# Fitting a minibinder to the strands and loops of dUTPase

How can a small protein satisfy exposed backbone groups, greasy side chains and scattered charges all at once? This site on deoxyuridine 5'-triphosphate nucleotidohydrolase (dUTPase) presents all three, and a polar group that gives up its water needs a new partner. All structures and outcomes here come from computational prediction, and none has been confirmed by experiment.

Target sequence: METLRVRVRRGVEASDLPLPEPASEHASGADLRSSEAGILQPGEIRAFGTGLSVEIPPGYEFQVRPRSGLALKSGVTVLNTPGTIDADYRGEIRVILYNASRVPFEVRRGDRVAQLVLAPVVRALWDEAECLEETSRQEGGFGSTGVR

Starting minibinder, 85 residues: GFGKDINIKLTEEQFEKTLKDIEKFFKLLEEYSEEEALKKMMGEEIYKEFKKYFGKNEPKSMFFIYVVFKNLGFKSAEEIYEFFQ

The two are predicted to dock like this:
């Protein structure tokens, strides 16, 4: 497993909250906590601050992703867009929540509302070809050769 | 994009319409991939436009952005993208 140092600034509103940590030793995402409290009514879209700003090294990005337990239990999802934080962004990370349920959802200060995933950014250089190599599994049909 | 302060509520009519669209999308997922279900919900032209602005989002995330903001009365992917800037 590769690790990377990421500089982080913690605002006063999050000074007593832990920095994002993996939920377990092998978890790929780190839980992101809200620095704000509020009730998210059915059909409401609201941004919640985290008090965190980051300095992502070039060649990487953070992805803000939903927590699957949150979506299953409450019908609340993350609407952040774009779904990534680019390496040159220095503003506060905010989490945009949408309540797709008919039940009010309480966000308490310190609640884990999303996850952060650090990912390398890879850009394609195109190498145009007239035809591509066939595989044993082709576009939804029978395999072209029928061989494993 | 990430730091924008947002606090919006769908009207009851908009919310109900959005829930119907969500049900339709998830029913499509029983038969189609996320990408194909998204195309069926949006149409090819709107899908192409959304990929231009929101291609880094997963298809489900792109769907929620589309359906919520469409029902809020936004007219294009560009308008939605600019709202988040």
């Amino acid at each position: 497993m590769e690790t990377l140092r990421v500089r982080v600034r913690r605002g006063v509103e999050a000074s007593d909250l832990p920095l994002p940590e993996p939920a377990s030793e092998h978890a790929s995402g780190a839980d992101l906590r809200s620095s704000e409290a509020g009730i998210l009514q059915p059909g409401e879209i609201r941004a919640f601050g985290t008090g965190l700003s980051v300095e992502i090294p070039p060649g990487y990005e953070f992805q803000v992703r939903p927590r699957s337990g949150l979506a299953l239990k409450s019908g609340v999802t993350v609407l952040n867009t774009p779904g990534t934080i680019d390496a040159d962004y220095r503003g506060e990370i905010r989490v945009i929540l949408y309540n797709a349920s008919r039940v009010p959802f309480e966000v308490r200060r310190g609640d884990r509302v999303a996850q952060l995933v650090l990912a390398p950014v890879v850009r394609a250089l195109w190498d145009e070809a007239e035809c591509l190599e066939e595989t044993s599994r082709q576009e939804g049909g029978f395999g072209s050769t029928g061989v494993r | 994009g990430f730091g924008k302060d947002i606090n919006i509520k769908l009207t009851e009519e908009q919310f109900e319409k959005t829930l119907k669209d969500i049900e339709k999308f998830f029913k499509l997922l029983e038969e189609y991939s996320e990408e194909e279900a998204l195309k069926k919900m949006m149409g090819e032209e709107i899908y192409k436009e959304f990929k231009k602005y929101f291609g880094k989002n997963e298809p489900k995330s792109m769907f929620f952005i589309y359906v919520v903001f469409k029902n809020l009365g936004f007219k294009s992917a560009e308008e939605i993208y600019e709202f988040f800037q």

The binder's first strand pairs with the backbone of target Gly43, Ile45 and Ala47. Binder Phe2 nestles among target residues including Ile85 and Tyr89, while helices 1, 4 and 5 add side-chain contacts. Each candidate is made from, and compared with, the template, meaning the best design so far.

## Candidate 1: N57M, E58L

In a binder loop, Asn57 rests on target Pro82 and Glu58 grazes target Arg65. What happens when both become hydrophobic?

Result: The modelled interface is essentially unchanged, and the template stays. Met57 touches target Thr81 and Pro82, while Leu58 finds no lasting partner. Small gains and losses elsewhere may cancel.

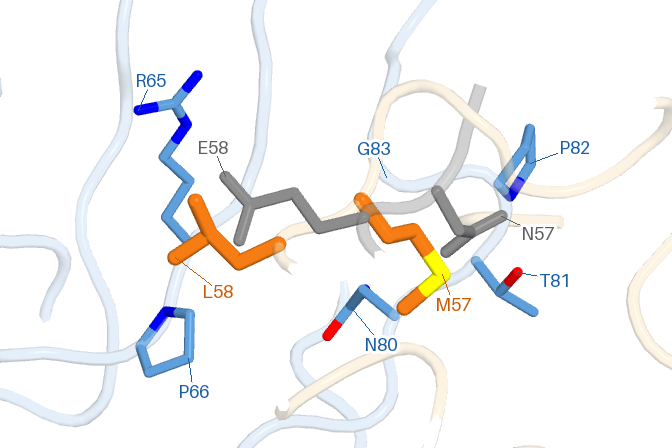
N57M and E58L near target Arg65, Thr81 and Pro82, with old side chains gray, new ones orange and target residues blue. Dashes in these pictures mark polar contacts in a single prediction; only those that persist from model to model count as bonds in the text.

## Candidate 2: N7H, I8L

On the binder's strand, Asn7 touches target Arg46 and Ile8 pairs with the backbone of target Ile45. How do histidine and leucine compare?

Result: The modelled interface improves, and this becomes the template. His7 keeps the old contact and hydrogen-bonds to target Glu44, while Leu8 adds packing against target Ile45. Either or both may reinforce the strand pairing.

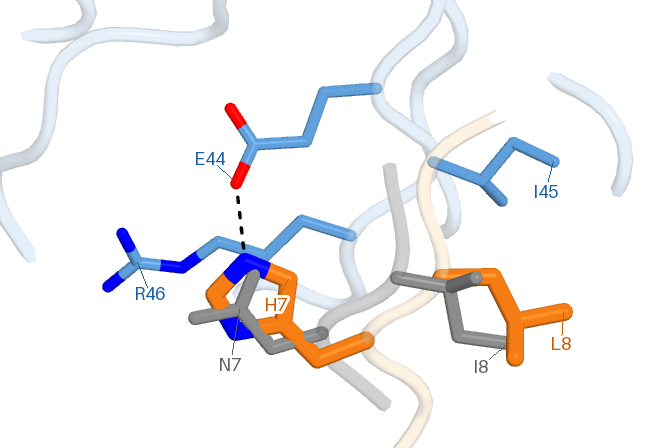
N7H and I8L beside target Glu44, Ile45 and Arg46.

## Candidate 3: F2Y, H7T, E34D

Phe2, in the binder's opening loop, contacts target Val64, Asn80, Gly83, Thr84, Ile85 and Tyr89. His7 bonds to target Glu44, and Glu34 in helix 2 has no stable partner. What do these three mutations do?

Result: The modelled interface deteriorates sharply. Tyr2 retains only target Tyr89, Thr7 loses the hydrogen bond, and Asp34 stays uninvolved. The added hydroxyl may fit poorly where phenylalanine sits.

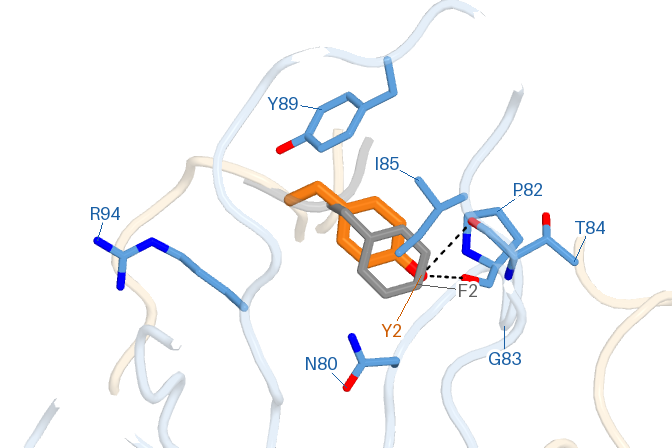
F2Y near target Thr84, Ile85 and Tyr89.

## Candidate 4: F2T, L10Y, F15L

Phe2 occupies that same patch, the binder's loop residue Leu10 bonds to the backbone of target Gly43, and Phe15 in helix 1 covers target Pro42, Gly43 and Ala100. Does the placement of aromatic rings matter?

Result: A large deterioration of the modelled interface follows. Thr2 touches only target Ile96, Tyr10 loses the backbone bond, and Leu15 keeps only target Pro42. Any of these losses could contribute.

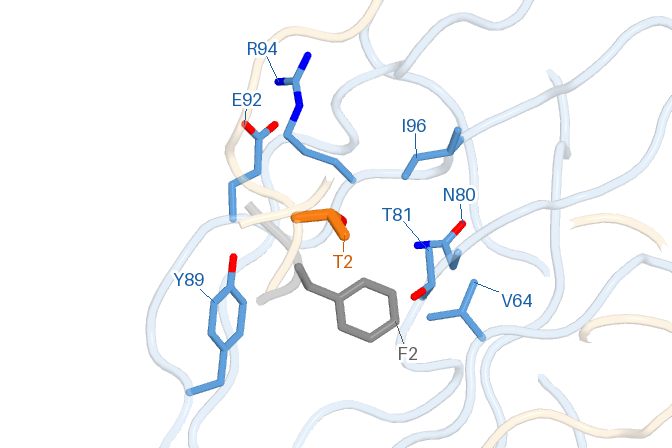
F2T with target Val64, Tyr89 and Ile96.

## Candidate 5: I6V, H7N

The binder's Ile6 pairs with target Ala47 and leans on target Ile96, next to the bond from His7 to target Glu44. How does the strand respond to smaller side chains?

Result: The modelled interface holds level, so the template remains. Val6 keeps its backbone bond but loses the packing, and Asn7 only brushes the target. New contacts from the binder's loops may compensate.

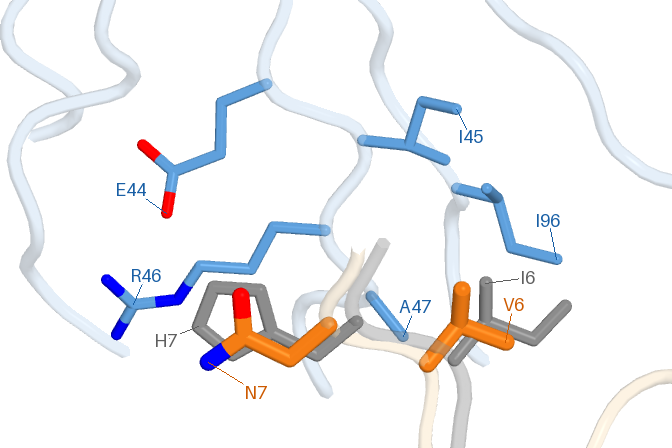
I6V and H7N with target Glu44, Ala47 and Ile96.

## Candidate 6: F2R, E16K, L72A

Binder Phe2 lies against target Ile85 and Tyr89, Glu16 in helix 1 forms a salt bridge with target Arg102, and Leu72 in helix 4 skims target Ile45. What follows from two positive charges and a trimmed leucine?

Result: The modelled interface deteriorates severely. No reliable pose emerges, so new contacts cannot be read. Charge in a greasy patch and repulsion between Lys16 and target Arg102 are plausible causes.

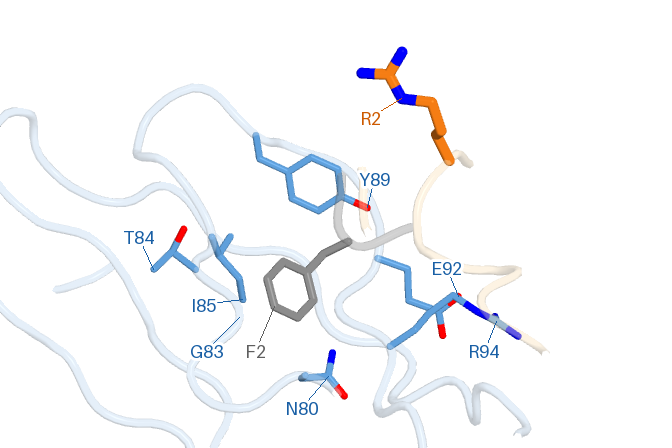
F2R, laid onto the template's pose, near target Ile85, Tyr89 and Arg94.

## Candidate 7: G3N, L8E, N57Y

The backbone of binder Gly3 bonds to target Tyr89, Leu8 lies against target Ile45, and Asn57 meets target Thr81 and Pro82. Which way does this combination go?

Result: The modelled interface deteriorates greatly. Tyr57 adds contact with target Gly83, but Asn3 loses the backbone bond and Glu8 puts a charge beside target Ile45. Those costs probably outweigh the gain.

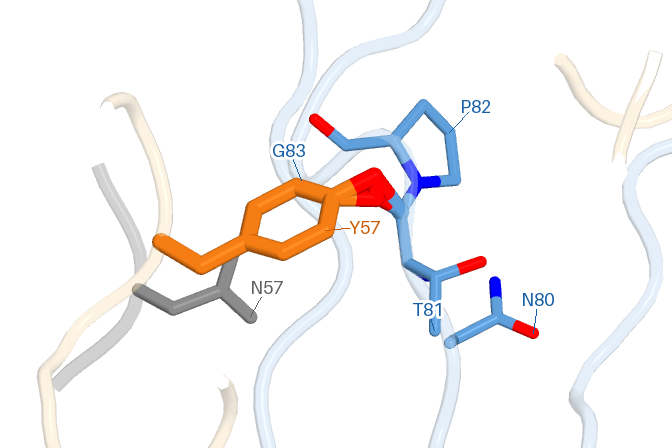
N57Y near target Thr81, Pro82 and Gly83.

## Candidate 8: L8D, F15L

Binder Leu8 covers target Ile45, and Phe15 spans target Pro42, Gly43 and Ala100. What do aspartate and leucine make of these places?

Result: The modelled interface deteriorates steeply, and the binder cannot be placed with confidence. A carboxylate beside a hydrophobic residue and the loss of a broad ring may both contribute.

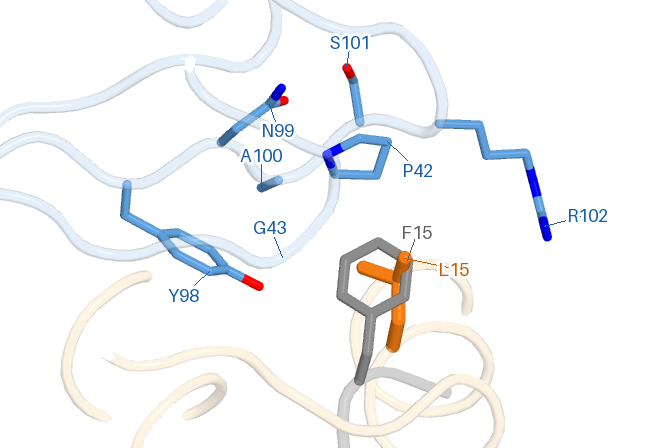
F15L with target Pro42, Gly43 and Ala100.

## Candidate 9: D5G, I65Y

Asp5, in the binder's opening loop, forms a salt bridge with target Arg94. Ile65 in helix 4 hardly reaches target Leu79 and Thr81. What if one shrinks and the other grows?

Result: The modelled interface deteriorates markedly. Tyr65 bonds to the backbone of target Leu79 and Asn80, but the salt bridge disappears and binder Phe2 loses part of its patch. A local gain seems to come at the expense of established contacts.

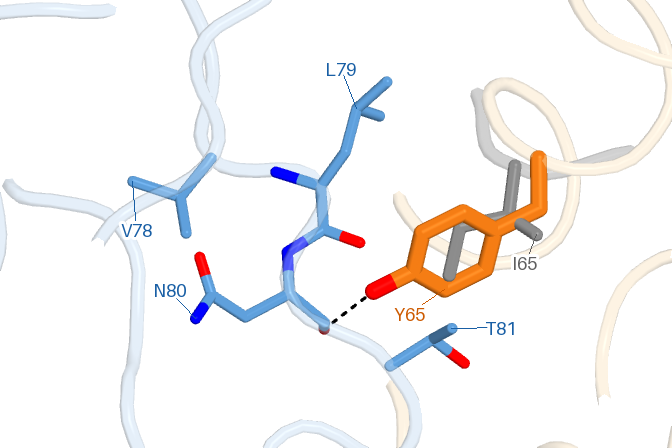
I65Y beside target Leu79, Asn80 and Thr81.

## Candidate 10: S61Q, F84L

Binder Ser61 in helix 4 touches target Thr81, and Phe84 in helix 5 contacts target Ile96 in the starting design. How do a longer polar residue and a smaller hydrophobic one fare?

Result: The modelled interface improves, and both mutations enter the template. Gln61 reaches target Pro66 and bonds to the backbone of target Val78, while Leu84 settles on target Thr81. Glutamine's reach may help, although its effect is not isolated.

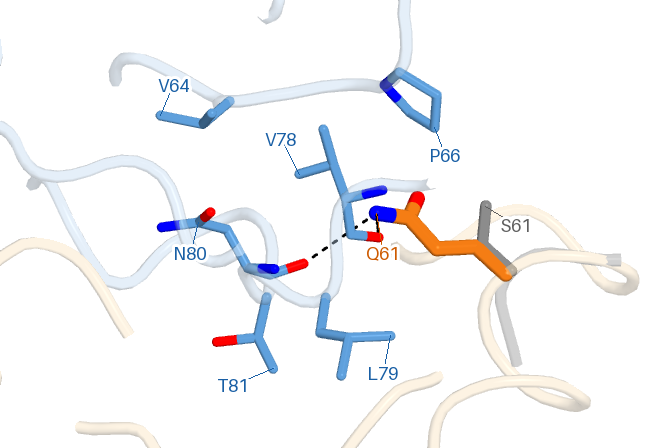
S61Q with target Pro66, Val78 and Thr81.

## Candidate 11: K9Q, L10F

At the end of the binder's strand, Lys9 touches target Glu44 and Leu10 bonds to target Gly43. What comes of removing a charge and adding a ring?

Result: The modelled interface deteriorates. Gln9 adds a bond to the backbone of target Pro42 and Phe10 reaches target Tyr98, so the contacts do not explain the decline.

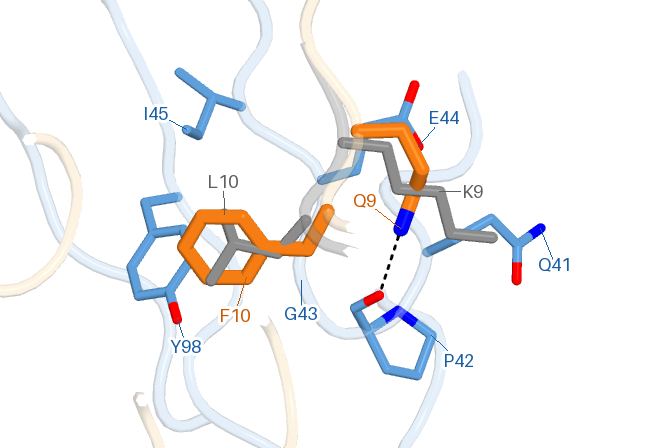
K9Q and L10F near target Pro42, Glu44 and Tyr98.

## Candidate 12: I6K, L8N

Binder Ile6 and Leu8 pair with the target's strand while touching its Ile96 and Ile45, respectively. Can polar side chains serve here?

Result: With this pair, the modelled interface deteriorates. Asn8 keeps its contacts, but Lys6 loses both packing and backbone pairing, and binder Phe2 changes some partners. A hydrophobic residue at position 6 probably helps seat the strand.

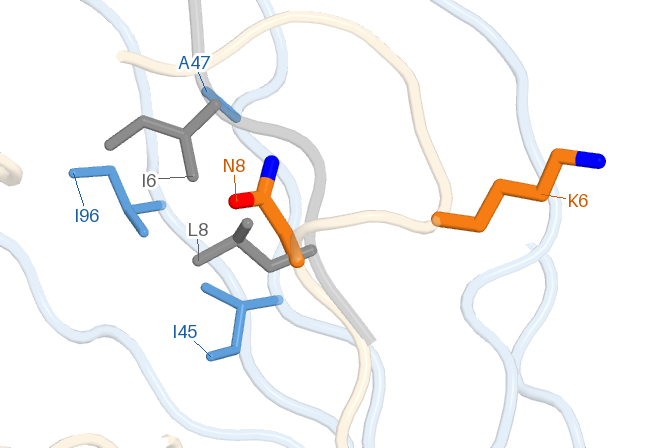
I6K and L8N with target Ile45, Ala47 and Ile96.

## Candidate 13: E16Q, I65M

Binder Glu16 pairs its charge with target Arg102, and Ile65 now rests on target Leu79. Do two conservative mutations register?

Result: They do, and the modelled interface deteriorates. Met65 keeps the same partner, while Gln16 replaces the salt bridge with a hydrogen bond. Lost charge attraction is the likelier explanation.

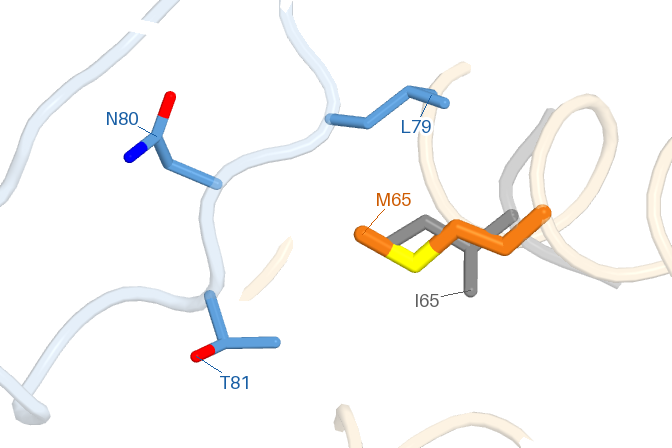
I65M near target Leu79, Asn80 and Thr81.

## Candidate 14: I6V, K9M, N57D

The binder's Ile6, Lys9 and Asn57 touch target Ile96, Glu44 and Pro82, respectively. What happens when strand and loop change together?

Result: The modelled interface stays about the same, and the template is retained. Val6 preserves its contacts, Met9 adds target Gln41, and Asp57 bonds to target Thr81 in place of Asn80. These positions appear to allow some variety.

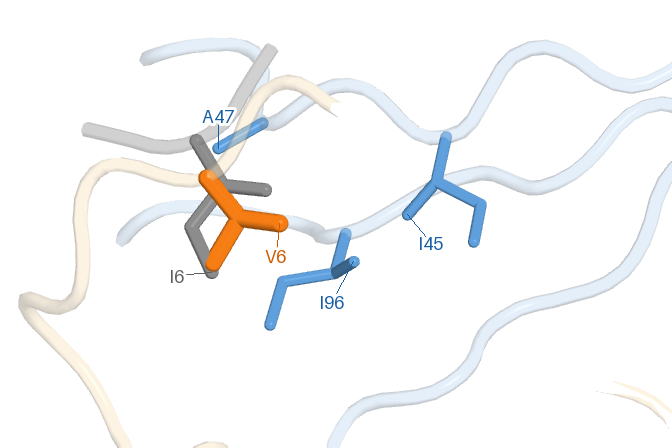
I6V beside target Ile45, Ala47 and Ile96.

## Candidate 15: F2V, L10D

In this template, Phe2 combines its packing with a backbone bond to target Arg94, and Leu10 still pairs with target Gly43. How do valine and aspartate compare?

Result: There is little change in the modelled interface, and neither mutation is kept. Both backbone bonds survive, Val2 touches target Thr84, Ile85 and Ile93, and Asp10 bonds to target Tyr98. A smaller hydrophobic residue may suffice at position 2, at least in this pairing.

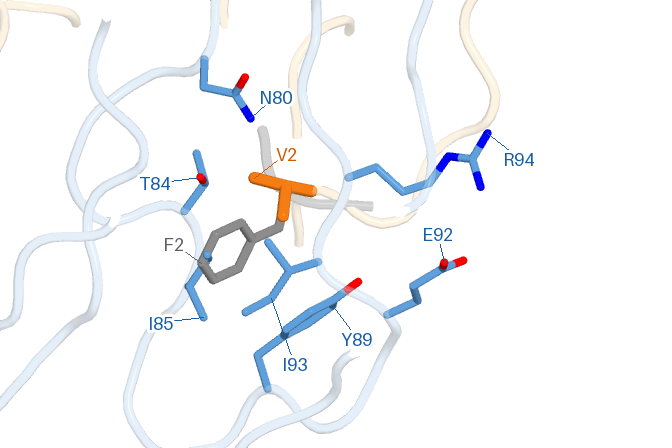
F2V with target Ile85, Ile93 and Arg94.

## Candidate 16: N57Q, L84S

Binder Asn57 bonds to the backbone of target Asn80 and touches target Pro82, while Leu84 meets target Thr81. What do a longer amide and a small alcohol bring?

Result: The modelled interface deteriorates. Ser84 gains a hydrogen bond to target Thr81, but Gln57 leaves target Pro82 and binder Ile65 leaves target Leu79. The new bond may not repay the lost packing.

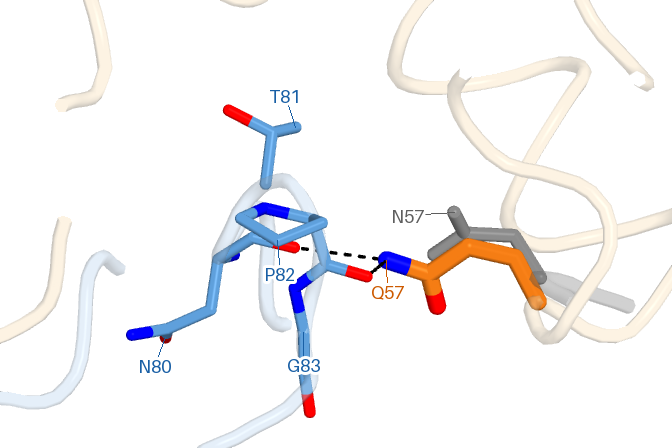
N57Q near target Asn80, Thr81 and Pro82.

## Candidate 17: N57Y, M62D, I65T

Binder Asn57 sits by target Asn80 and Pro82. In helix 4, Met62 has no consistent partner and Ile65 touches target Leu79. How does a tyrosine beside a more polar helix fare?

Result: The modelled interface improves, making this the template. Tyr57 lies against target Gln63 and Arg65, bonding to the latter. Asp62 and Thr65 both hydrogen-bond to target Thr81, and Thr65 retains its packing. Since N57Y also appears in candidate 7, its value may depend on the accompanying residues.

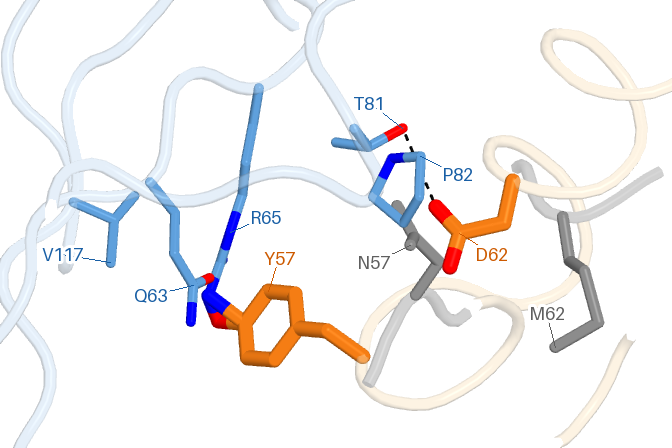
N57Y and M62D near target Gln63, Arg65 and Thr81, with the old binder laid onto the new pose.

## Candidate 18: G3M, L8I, F15L

Binder Gly3 bonds to target Tyr89, Leu8 lies on target Ile45, and Phe15 covers target Pro42, Gly43 and Ala100. What do three hydrophobic replacements do?

Result: The modelled interface deteriorates heavily, and the pose shifts. Ile8 keeps its contacts, but Met3 loses the backbone bond, Leu15 retains only target Pro42, and binder Phe2 sheds contacts. Glycine's flexibility and the breadth of Phe15 may both matter.

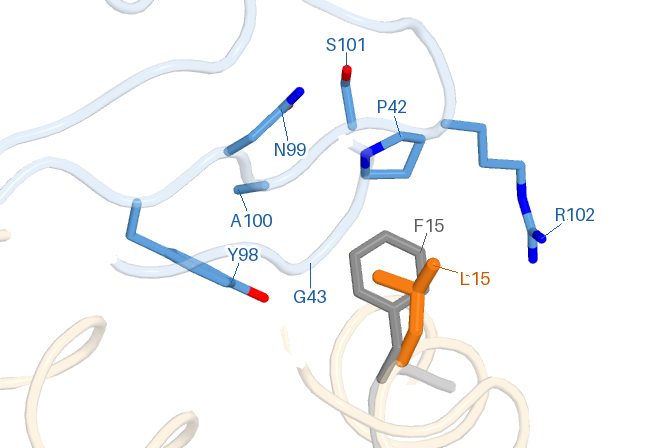
F15L near target Pro42, Gly43 and Ala100.

## Candidate 19: F2Y, H7R

Binder Phe2 fills its patch, and His7 bonds to target Glu44 while touching target Arg46. What is the effect of an added hydroxyl and a positive charge?

Result: The modelled interface deteriorates. Tyr2 loses target Val64 and Asn80, while Arg7 gives up the hydrogen bond and sits close to target Arg46. Poorer fit and charge repulsion are both plausible.

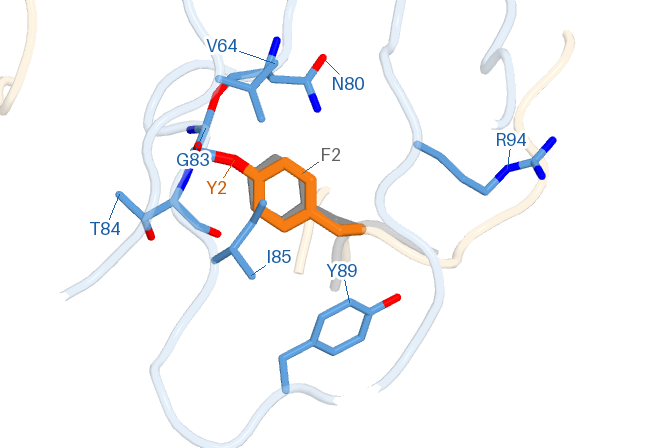
F2Y with target Val64, Asn80 and Tyr89.

## The final design

Candidate 17 is the best overall, carrying N7H, I8L, N57Y, S61Q, M62D, I65T and F84L. Its modelled interface is greatly improved over the start and is predicted with confidence.

Final sequence: GFGKDIHLKLTEEQFEKTLKDIEKFFKLLEEYSEEEALKKMMGEEIYKEFKKYFGKYEPKQDFFTYVVFKNLGFKSAEEIYEFLQ

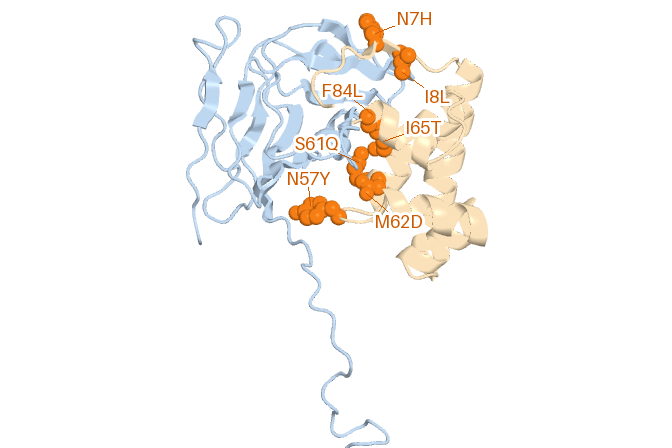
The final complex, with the target pale blue, the binder pale orange and side chains that differ from the start as orange spheres.

## What this target wants from a binder

The predictions favor a strand paired with target Gly43, Ile45 and Ala47. Hydrophobic side chains at binder positions 6 and 8 cover target Ile96 and Ile45, and His7 between them bonds to target Glu44.

At one end of that strand, they favor a nonpolar residue at binder position 2, with phenylalanine reaching most widely, followed by Gly3. At the other, Phe15 covers the target's Pro42 and Ala100, and an acidic residue at position 16 meets target Arg102.

Around the target's Arg65 and its stretch from Thr77 to Pro82, the predictions favor hydrogen-bonding side chains: binder Tyr57, Gln61, Asp62 and Thr65. Beside them, hydrophobic Phe64, Val68 and Phe69 on the binder cover target Leu79 and Tyr98.

They disfavor candidates with polar or charged residues at binder positions 2 and 8, positive charge at 6, 7 or 16, larger residues at 3, aromatic rings at 10 or 65, or leucine at 15. Because these mutations all come in combinations, each warning is an inference. Added contacts do not by themselves improve the modelled interface, so weigh each against the packing and backbone bonds it displaces.